# Editing a helical minibinder against a Verrucomicrobiota dehydratase

The target was a dehydratase from Verrucomicrobiota, possibly just one domain of the protein. The binding site lay mostly on its loops, with some help from adjoining helices.

Target sequence: MKARYFDDLKIGDRFKSEPVRVTEKKLIEFSRKFDPQMFHLSRKEAQQTIFKGLTASGWHTAALTMRLFVQTLNFAKGAIGLGVDNLRWPHAVRPGDVLTVETKILRLRASRSRPRYGIIRLRNVTTNQRGEVVQTMLASALVRRRLRRRPQKRSGRVLRESKRGKDISHSKRPRRKTRR

Starting binder, 74 residues: SSDADEENFDQLLELAEHQDASDESKAALVKLIRDSRKAVRKAAKSGSGSDAVATAVYEKIFKFMAKNGMYIQY

Co-folded model of the target and the binder:
């Protein structure tokens, strides 16, 4: 999968993830560790609540959404999050549900203070196999730009990368690219 | 359980009041919750079928909330 850079994006771009199935076992395992409320742990107990059965923690849905987003966007050297807004869970996630994430790029802005980065604004919408929305969120992230800086004047420019790369021609791979 | 459903409908009415939504949307949700409570009570008095009625009304309430931008944290 190719690494992505800020410069590879345009406003309105959409990305769709591979699916993930939420098994009951993993749903319970997550909640036992991170959100041990009875309606995430026990079918019998959950049946008596307004949820009328086991539901995944909203935080489990968020973790899965983040994994799918990272795998799909594959930003070069990672993105640094700048926050999440309007995190909502319109529908429950239940055992056996199959989730996908659609990401839409809403805004792009080159960073004034860090010109090797751009700032993206995006929306993630997570849906189940019935097309119901199980999570929405807005996020901003700092994403790397491809290296396109003005050549520096190098007095005595030896261009001879000193120590390690004296001549490892097999390691002359252009760097990869991608991000944000 | 009839007692669990009564507590659940009380909880749903409180959730409805605290939604960040228009007065019209909240009033419609409250009406739906109250009508649903009546349907569950009627089914409980009639005997069989009450679990199916309860399941249907809770699903209907949550679908209404999602369609109208009203949320809970799962």
């Amino acid at each position: 999968m190719k690494a992505r850079y800020f410069d590879d994006l345009k406003i309105g771009d959409r990305f769709k993830s591979e699916p993930v199935r939420v098994t009951e076992k993993k749903l319970i395992e997550f909640s036992r560790k991170f959100d041990p409320q009875m309606f995430h742990l026990s079918r019998k107990e959950a049946q008596q609540t307004i949820f009328k059965g086991l539901t995944a923690s909203g935080w489990h849905t968020a973790a899965l959404t983040m994994r799918l987003f990272v795998q799909t966007l594959n930003f070069a050297k990672g993105a640094i999050g700048l926050g999440v807004d309007n995190l909502r869970w319109p529908h429950a996630v239940r055992p056996g549900d199959v989730l996908t994430v659609e990401t839409k790029i809403l805004r792009l802005r080159a960073s004034r203070s860090r010109p090797r980065y751009g700032i993206i604004r995006l929306r993630n919408v997570t849906t189940n196999q019935r097309g119901e929305v199980v999570q929405t969120m807005l996020a901003s992230a700092l994403v790397r730009r491809r290296l396109r800086r003005r050549p520096q004047k190098r007095s005595g420019r030896v261009l001879r990368e000193s120590k390690r790369g004296k001549d490892i021609s097999h390691s002359k791979r252009p760097r990869r690219k991608t991000r944000r | 359980s009839s007692d669990a459903d009564e507590e659940n409908f009380d909880q749903l009415l409180e959730l409805a009041e605290h939604q960040d939504a228009s007065d019209e949307s909240k009033a419609a949700l409250v009406k739906l919750i109250r009508d649903s409570r009546k349907a569950v009570r009627k089914a409980a008095k009639s005997g069989s079928g009450s679990d199916a009625v309860a399941t249907a009304v809770y699903e209907k309430i949550f679908k209404f909330m999602a369609k109208n931008g009203m949320y809970i944290q799962y």

Nothing here was measured at the bench: every structure and every change in binding was computed.

In the starting model, the binder gripped two main patches. At the first, N8 on its first helix hydrogen-bonded to the backbone of target Q48 and rested against T49 and I50. Binder L12 and F62 also covered target I50, while binder Y58 lay against target K52.

At the second patch, A66 on the binder's third helix met target P90 and H91. The binder's tail, Y71 to Y74, spread across the target's R88 to A92 loop and reached F51, with a main-chain hydrogen bond from Y74 to target G58. Each mutant was made from the best design so far, the incumbent, and compared with it.

## 1. N8I

With N8I, the modelled complex appeared less stable than the starting design's. The asparagine had hydrogen-bonded to the backbone of target Q48 while lying against T49 and I50, and the mutant could not be placed with confidence. Isoleucine might seem a good neighbour for target I50, but its side chain cannot hydrogen-bond, which probably explains the loss. The starting design remained the incumbent.

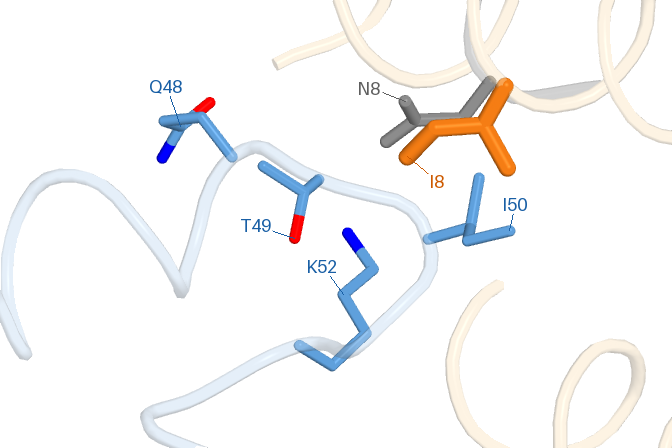
Binder N8I, with the old side chain in gray, the new one in orange and target Q48, T49, I50 and K52 in blue. These views use one predicted model apiece and draw its polar contacts as dashes; the text goes by what most predictions agree on, which may be fewer bonds.

## 2. D5E and F62L

Predicted affinity improved after D5E and F62L. On the first helix, D5 had only grazed target K52, whereas glutamate, one methylene longer, formed a salt bridge with it. On the third helix, F62 had leaned on target I50, and the smaller leucine merely brushed I50 and F51.

Elsewhere, binder D51 gained a salt bridge to target K52, binder T55 settled against the same lysine, and binder Y58 picked up target I50. Better enclosure of K52 is a plausible cause, though the credit cannot be divided between the edits. Both were carried forward.

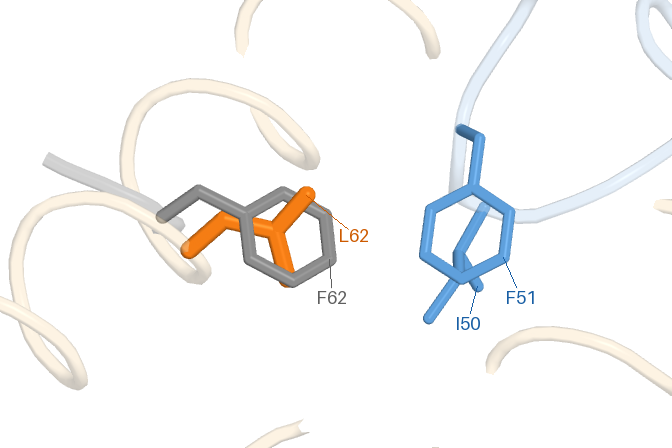
Binder F62L beside target I50 and F51.

## 3. E5Q and Y58V

Next came E5Q with Y58V, and the prediction was weaker binding. Valine kept the tyrosine's contacts with target I50 and K52. The neutral glutamine, however, had no lasting hold on the target, and the salt bridges to K52 from binder positions 5 and 51 both disappeared. That suggests lost charge pairing, although the smaller side chain at 58 may have contributed. Neither edit was kept.

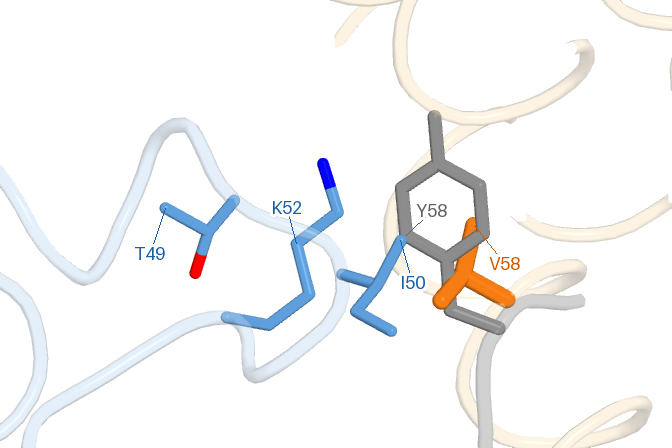
Binder Y58V with target T49, I50 and K52.

## 4. I72R

Carrying I72R, the complex was predicted to be far less stable than the incumbent's. In the binder's tail, I72 had rested on target F51, and with arginine there the model found no convincing arrangement. Replacing a compact hydrocarbon with a long, charged side chain presumably spoiled the hydrophobic contact with that ring. The edit was dropped.

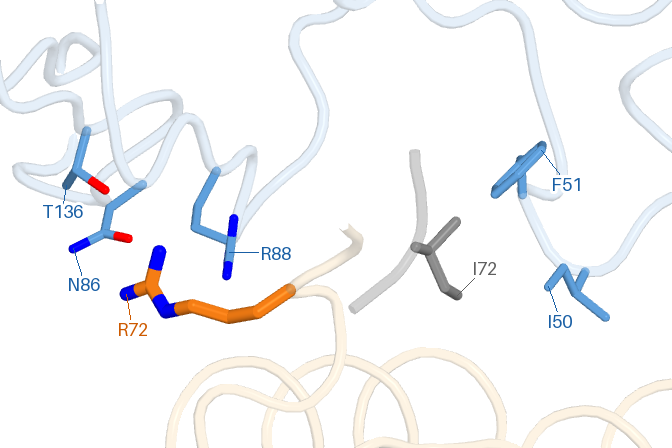
Binder I72R laid onto the earlier design's pose, near target I50, F51, N86, R88 and T136.

## 5. E5R

Computed affinity fell sharply after E5R. The glutamate had been paired with target K52, while the mutant had no reliable binding mode. Arginine would put a positive charge beside that lysine, likely turning attraction into repulsion. This reading fits the milder setback in the mutant containing neutral Q5. The incumbent kept E5.

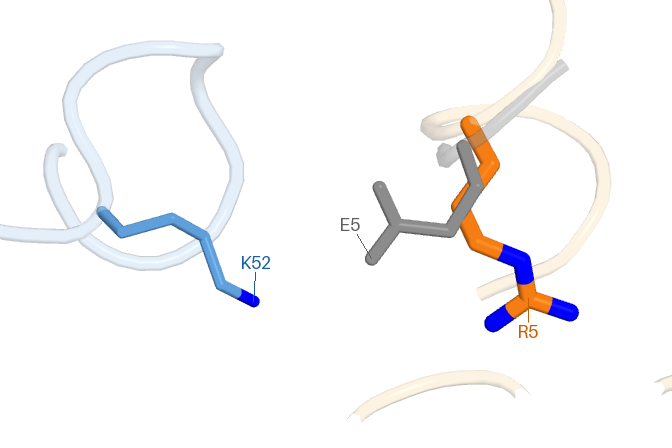
Binder E5R with target K52.

## 6. Y58W

For Y58W, the predicted call was much weaker binding. Tyrosine had fitted against target I50 and K52 from the third helix, but the tryptophan mutant's placement was uncertain. Since the smaller valine had preserved those contacts, the bulky indole may simply have been too large for the space. Y58 stayed.

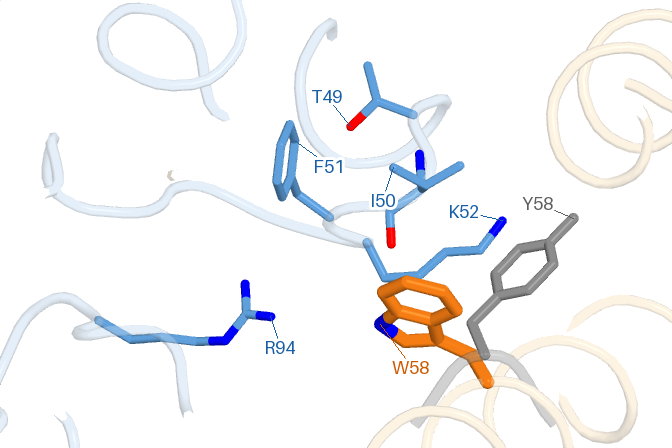
Binder Y58W among target T49, I50, F51, K52 and R94.

## 7. A66P

With A66P, the modelled complex looked far more stable than the incumbent's. Proline, near the end of the third helix, met target P90 and H91 just as alanine had. The gains were nearby: binder K63 came against target H91, and binder Y71 regained a contact with target P90 seen in the starting design.

Proline restricts the backbone and usually disrupts the middle of a helix. Near the end of this one, it may have steered the neighbouring residues and the tail into a better fit with the target loop. This mutant became the incumbent.

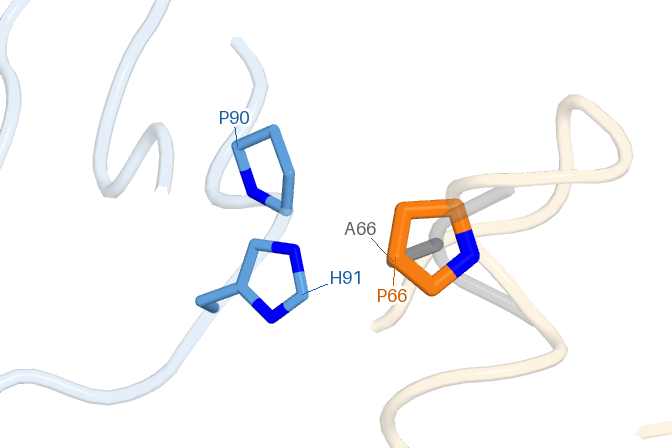
Binder A66P beside target P90 and H91.

## 8. S50E

Affinity was predicted to improve after S50E. Neither serine nor glutamate at this third-helix position held a persistent contact with the target, so the contacts do not explain the gain. Glutamate could have stabilised the start of the helix, or added useful negative charge next to binder D51, but both ideas are conjecture. The edit was carried forward.

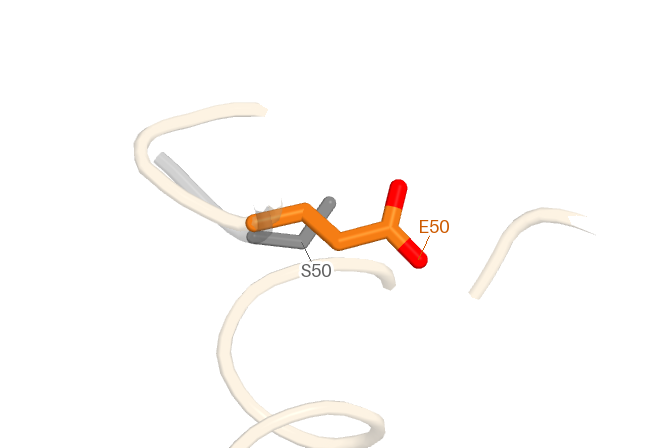
Binder S50E, with no target residue close enough to draw.

## 9. A56V

A56V followed, and was predicted to do essentially nothing to binding. This third-helix residue stayed out of the interface both before and after the edit, and the binder apparently had room for the extra bulk. The incumbent was retained, with A56.

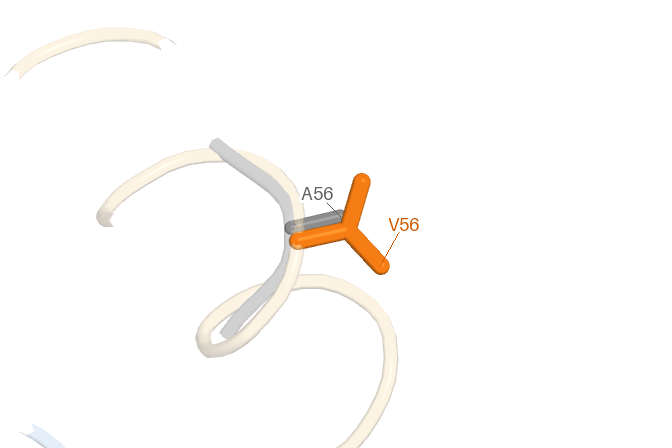
Binder A56V, with no target residue near enough to appear.

## 10. E17K and A56V

Carrying E17K and A56V, the complex was computed to be far less stable. Neither E17 on the first helix nor A56 on the third had steadily engaged the target, yet the mutant could not be positioned reliably. Because A56V alone had been neutral, suspicion falls on E17K or the combination. The charge reversal might have disturbed the binder's own electrostatics, though the contacts are silent on this. Both edits were discarded.

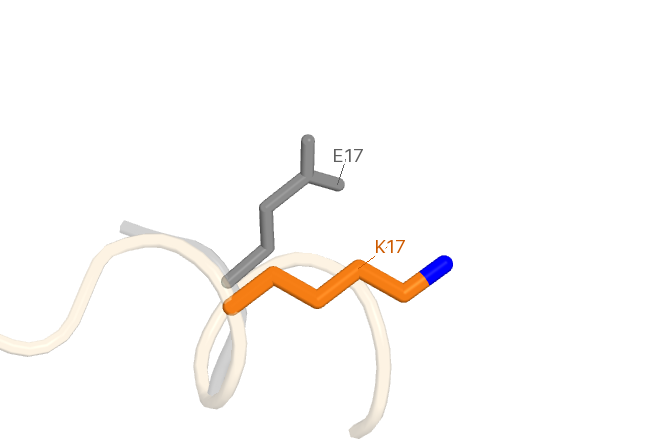
Binder E17K laid onto the earlier design's pose, with no target residue within drawing range.

## 11. K67D

Predicted affinity was greatly reduced after K67D. The lysine, just after P66 at the end of the third helix, had no regular partner on the target, so no lost contact accounts for the mutant's poorly defined complex. Aspartate is short, oppositely charged and a weak helix former, and it may have altered how the tail left the helix. The incumbent stood.

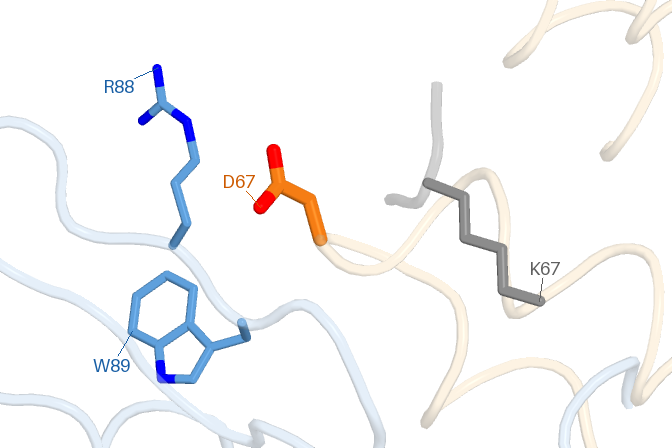
Binder K67D superimposed on the earlier design's pose, with target R88 and W89.

## 12. K45A and K67D

For K45A together with K67D, the prediction was much poorer binding. Like K67, the second-helix residue K45 had made no lasting target contact, and again no trustworthy pose emerged. K67D had done comparable damage alone and was probably sufficient here, with no sign of rescue by K45A. Neither was adopted.

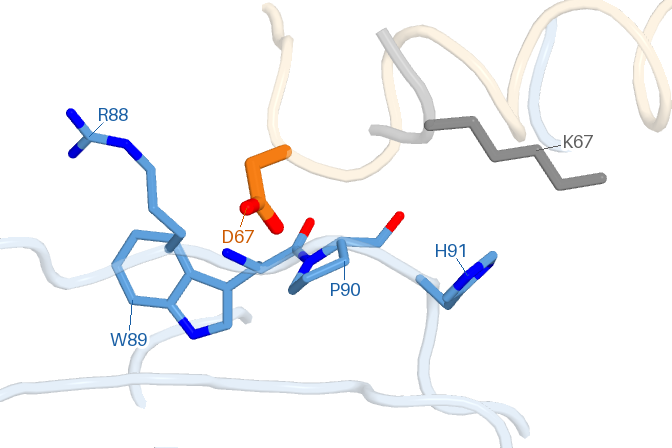
Binder K67D from the double mutant, laid onto the earlier design's pose beside target R88, W89, P90 and H91.

## 13. V57L

With V57L, the modelled complex appeared much less stable than the incumbent's. V57, on the third helix, had not been an interface residue, yet leucine left the binding mode unresolved. The contacts offer no explanation. One possibility is that the longer, differently branched side chain upset the binder's internal packing and displaced its neighbour Y58. Valine was kept.

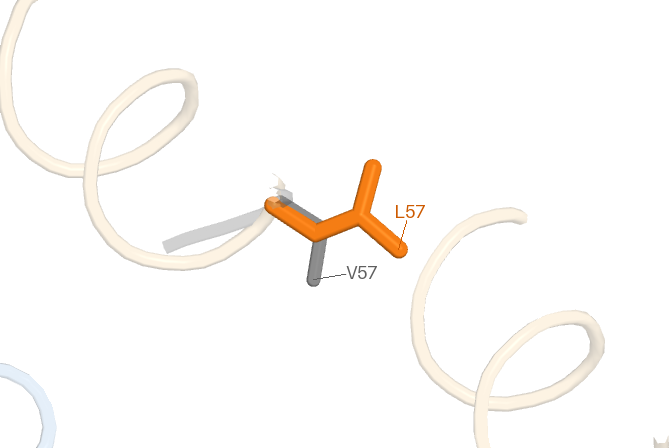
Binder V57L overlaid on the earlier design's pose, with no target residue close enough to show.

## 14. E17K and V57L

Expected affinity dropped steeply after E17K and V57L. Neither original residue had consistently touched the target, and the model could not settle where the mutant sat. V57L had already been very damaging alone, so this pair said little about E17K except that it did not compensate. The incumbent was unchanged.

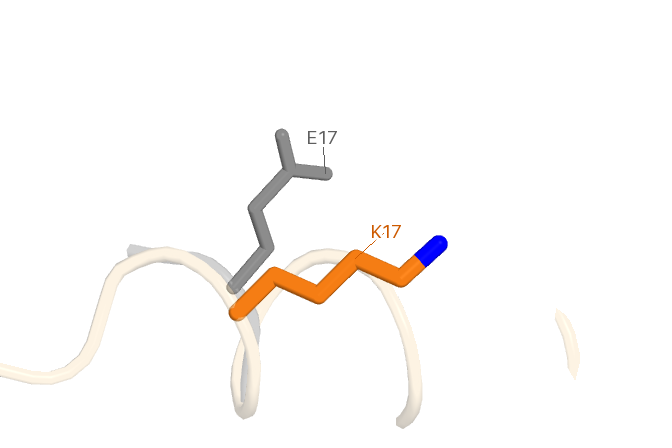
Binder E17K from the mutant with V57L, laid onto the earlier design's pose, with no target residue near enough to draw.

## 15. A39E and K45A

The predicted call on A39E with K45A was little or no change in binding. Both positions lay on the second helix, and neither formed a stable target contact before or after. Unless their effects cancelled, both edits were tolerated, consistent with K67D having caused the trouble in mutant 12. They were not carried forward.

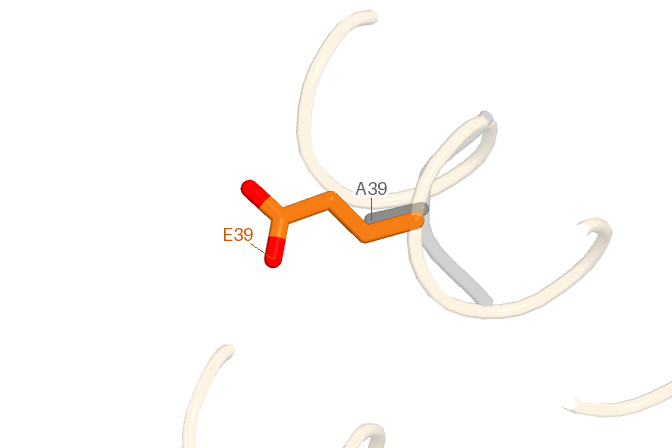
Binder A39E, with no target residue close enough to be shown.

## The final design

The best design overall was mutant 8, carrying D5E, S50E, F62L and A66P. It was predicted to bind far better than the starting design, through a confidently modelled interface.

Final sequence: SSDAEEENFDQLLELAEHQDASDESKAALVKLIRDSRKAVRKAAKSGSGEDAVATAVYEKILKFMPKNGMYIQY

In this model, binder K63 lay against target H91 and also formed a salt bridge with target E132. Binder P66 rested on target P90, while L62 was not among the main contacts.

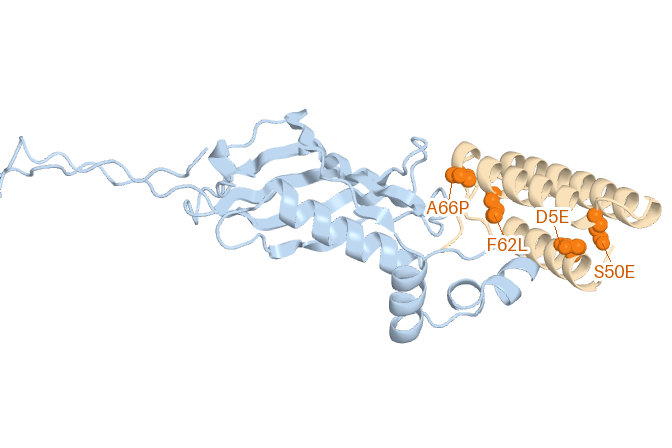
The whole final complex, with the target in pale blue, the binder in pale orange and the side chains changed from the start as orange spheres.

## What this target wants from a binder

The predictions favor surrounding target K52 with acidic side chains that can reach it, binder E5 and D51, with T55 and Y58 packed alongside. Next to that, target I50 suits nonpolar cover from binder L12 and the ring of Y58, while binder position 8 is best left as an asparagine able to hydrogen-bond to the backbone of target Q48.

At the other patch, they favor proline at binder position 66 against target P90, and lysine at 63 to meet target H91 and E132. The tail completes the interface, with aromatic Y71 on target R88 and P90, hydrophobic I72 on target F51, and Q73 on target W89. Binder Y74 sets its ring among target F51, W89, H91 and A92, and its backbone bonds to target G58.

The predictions argue against positive charge at binder positions 5 and 72, isoleucine at 8 and tryptophan at 58. Positions without target contacts also need care: glutamate is favored at 50, whereas leucine at 57, aspartate at 67 and possibly lysine at 17 are best avoided.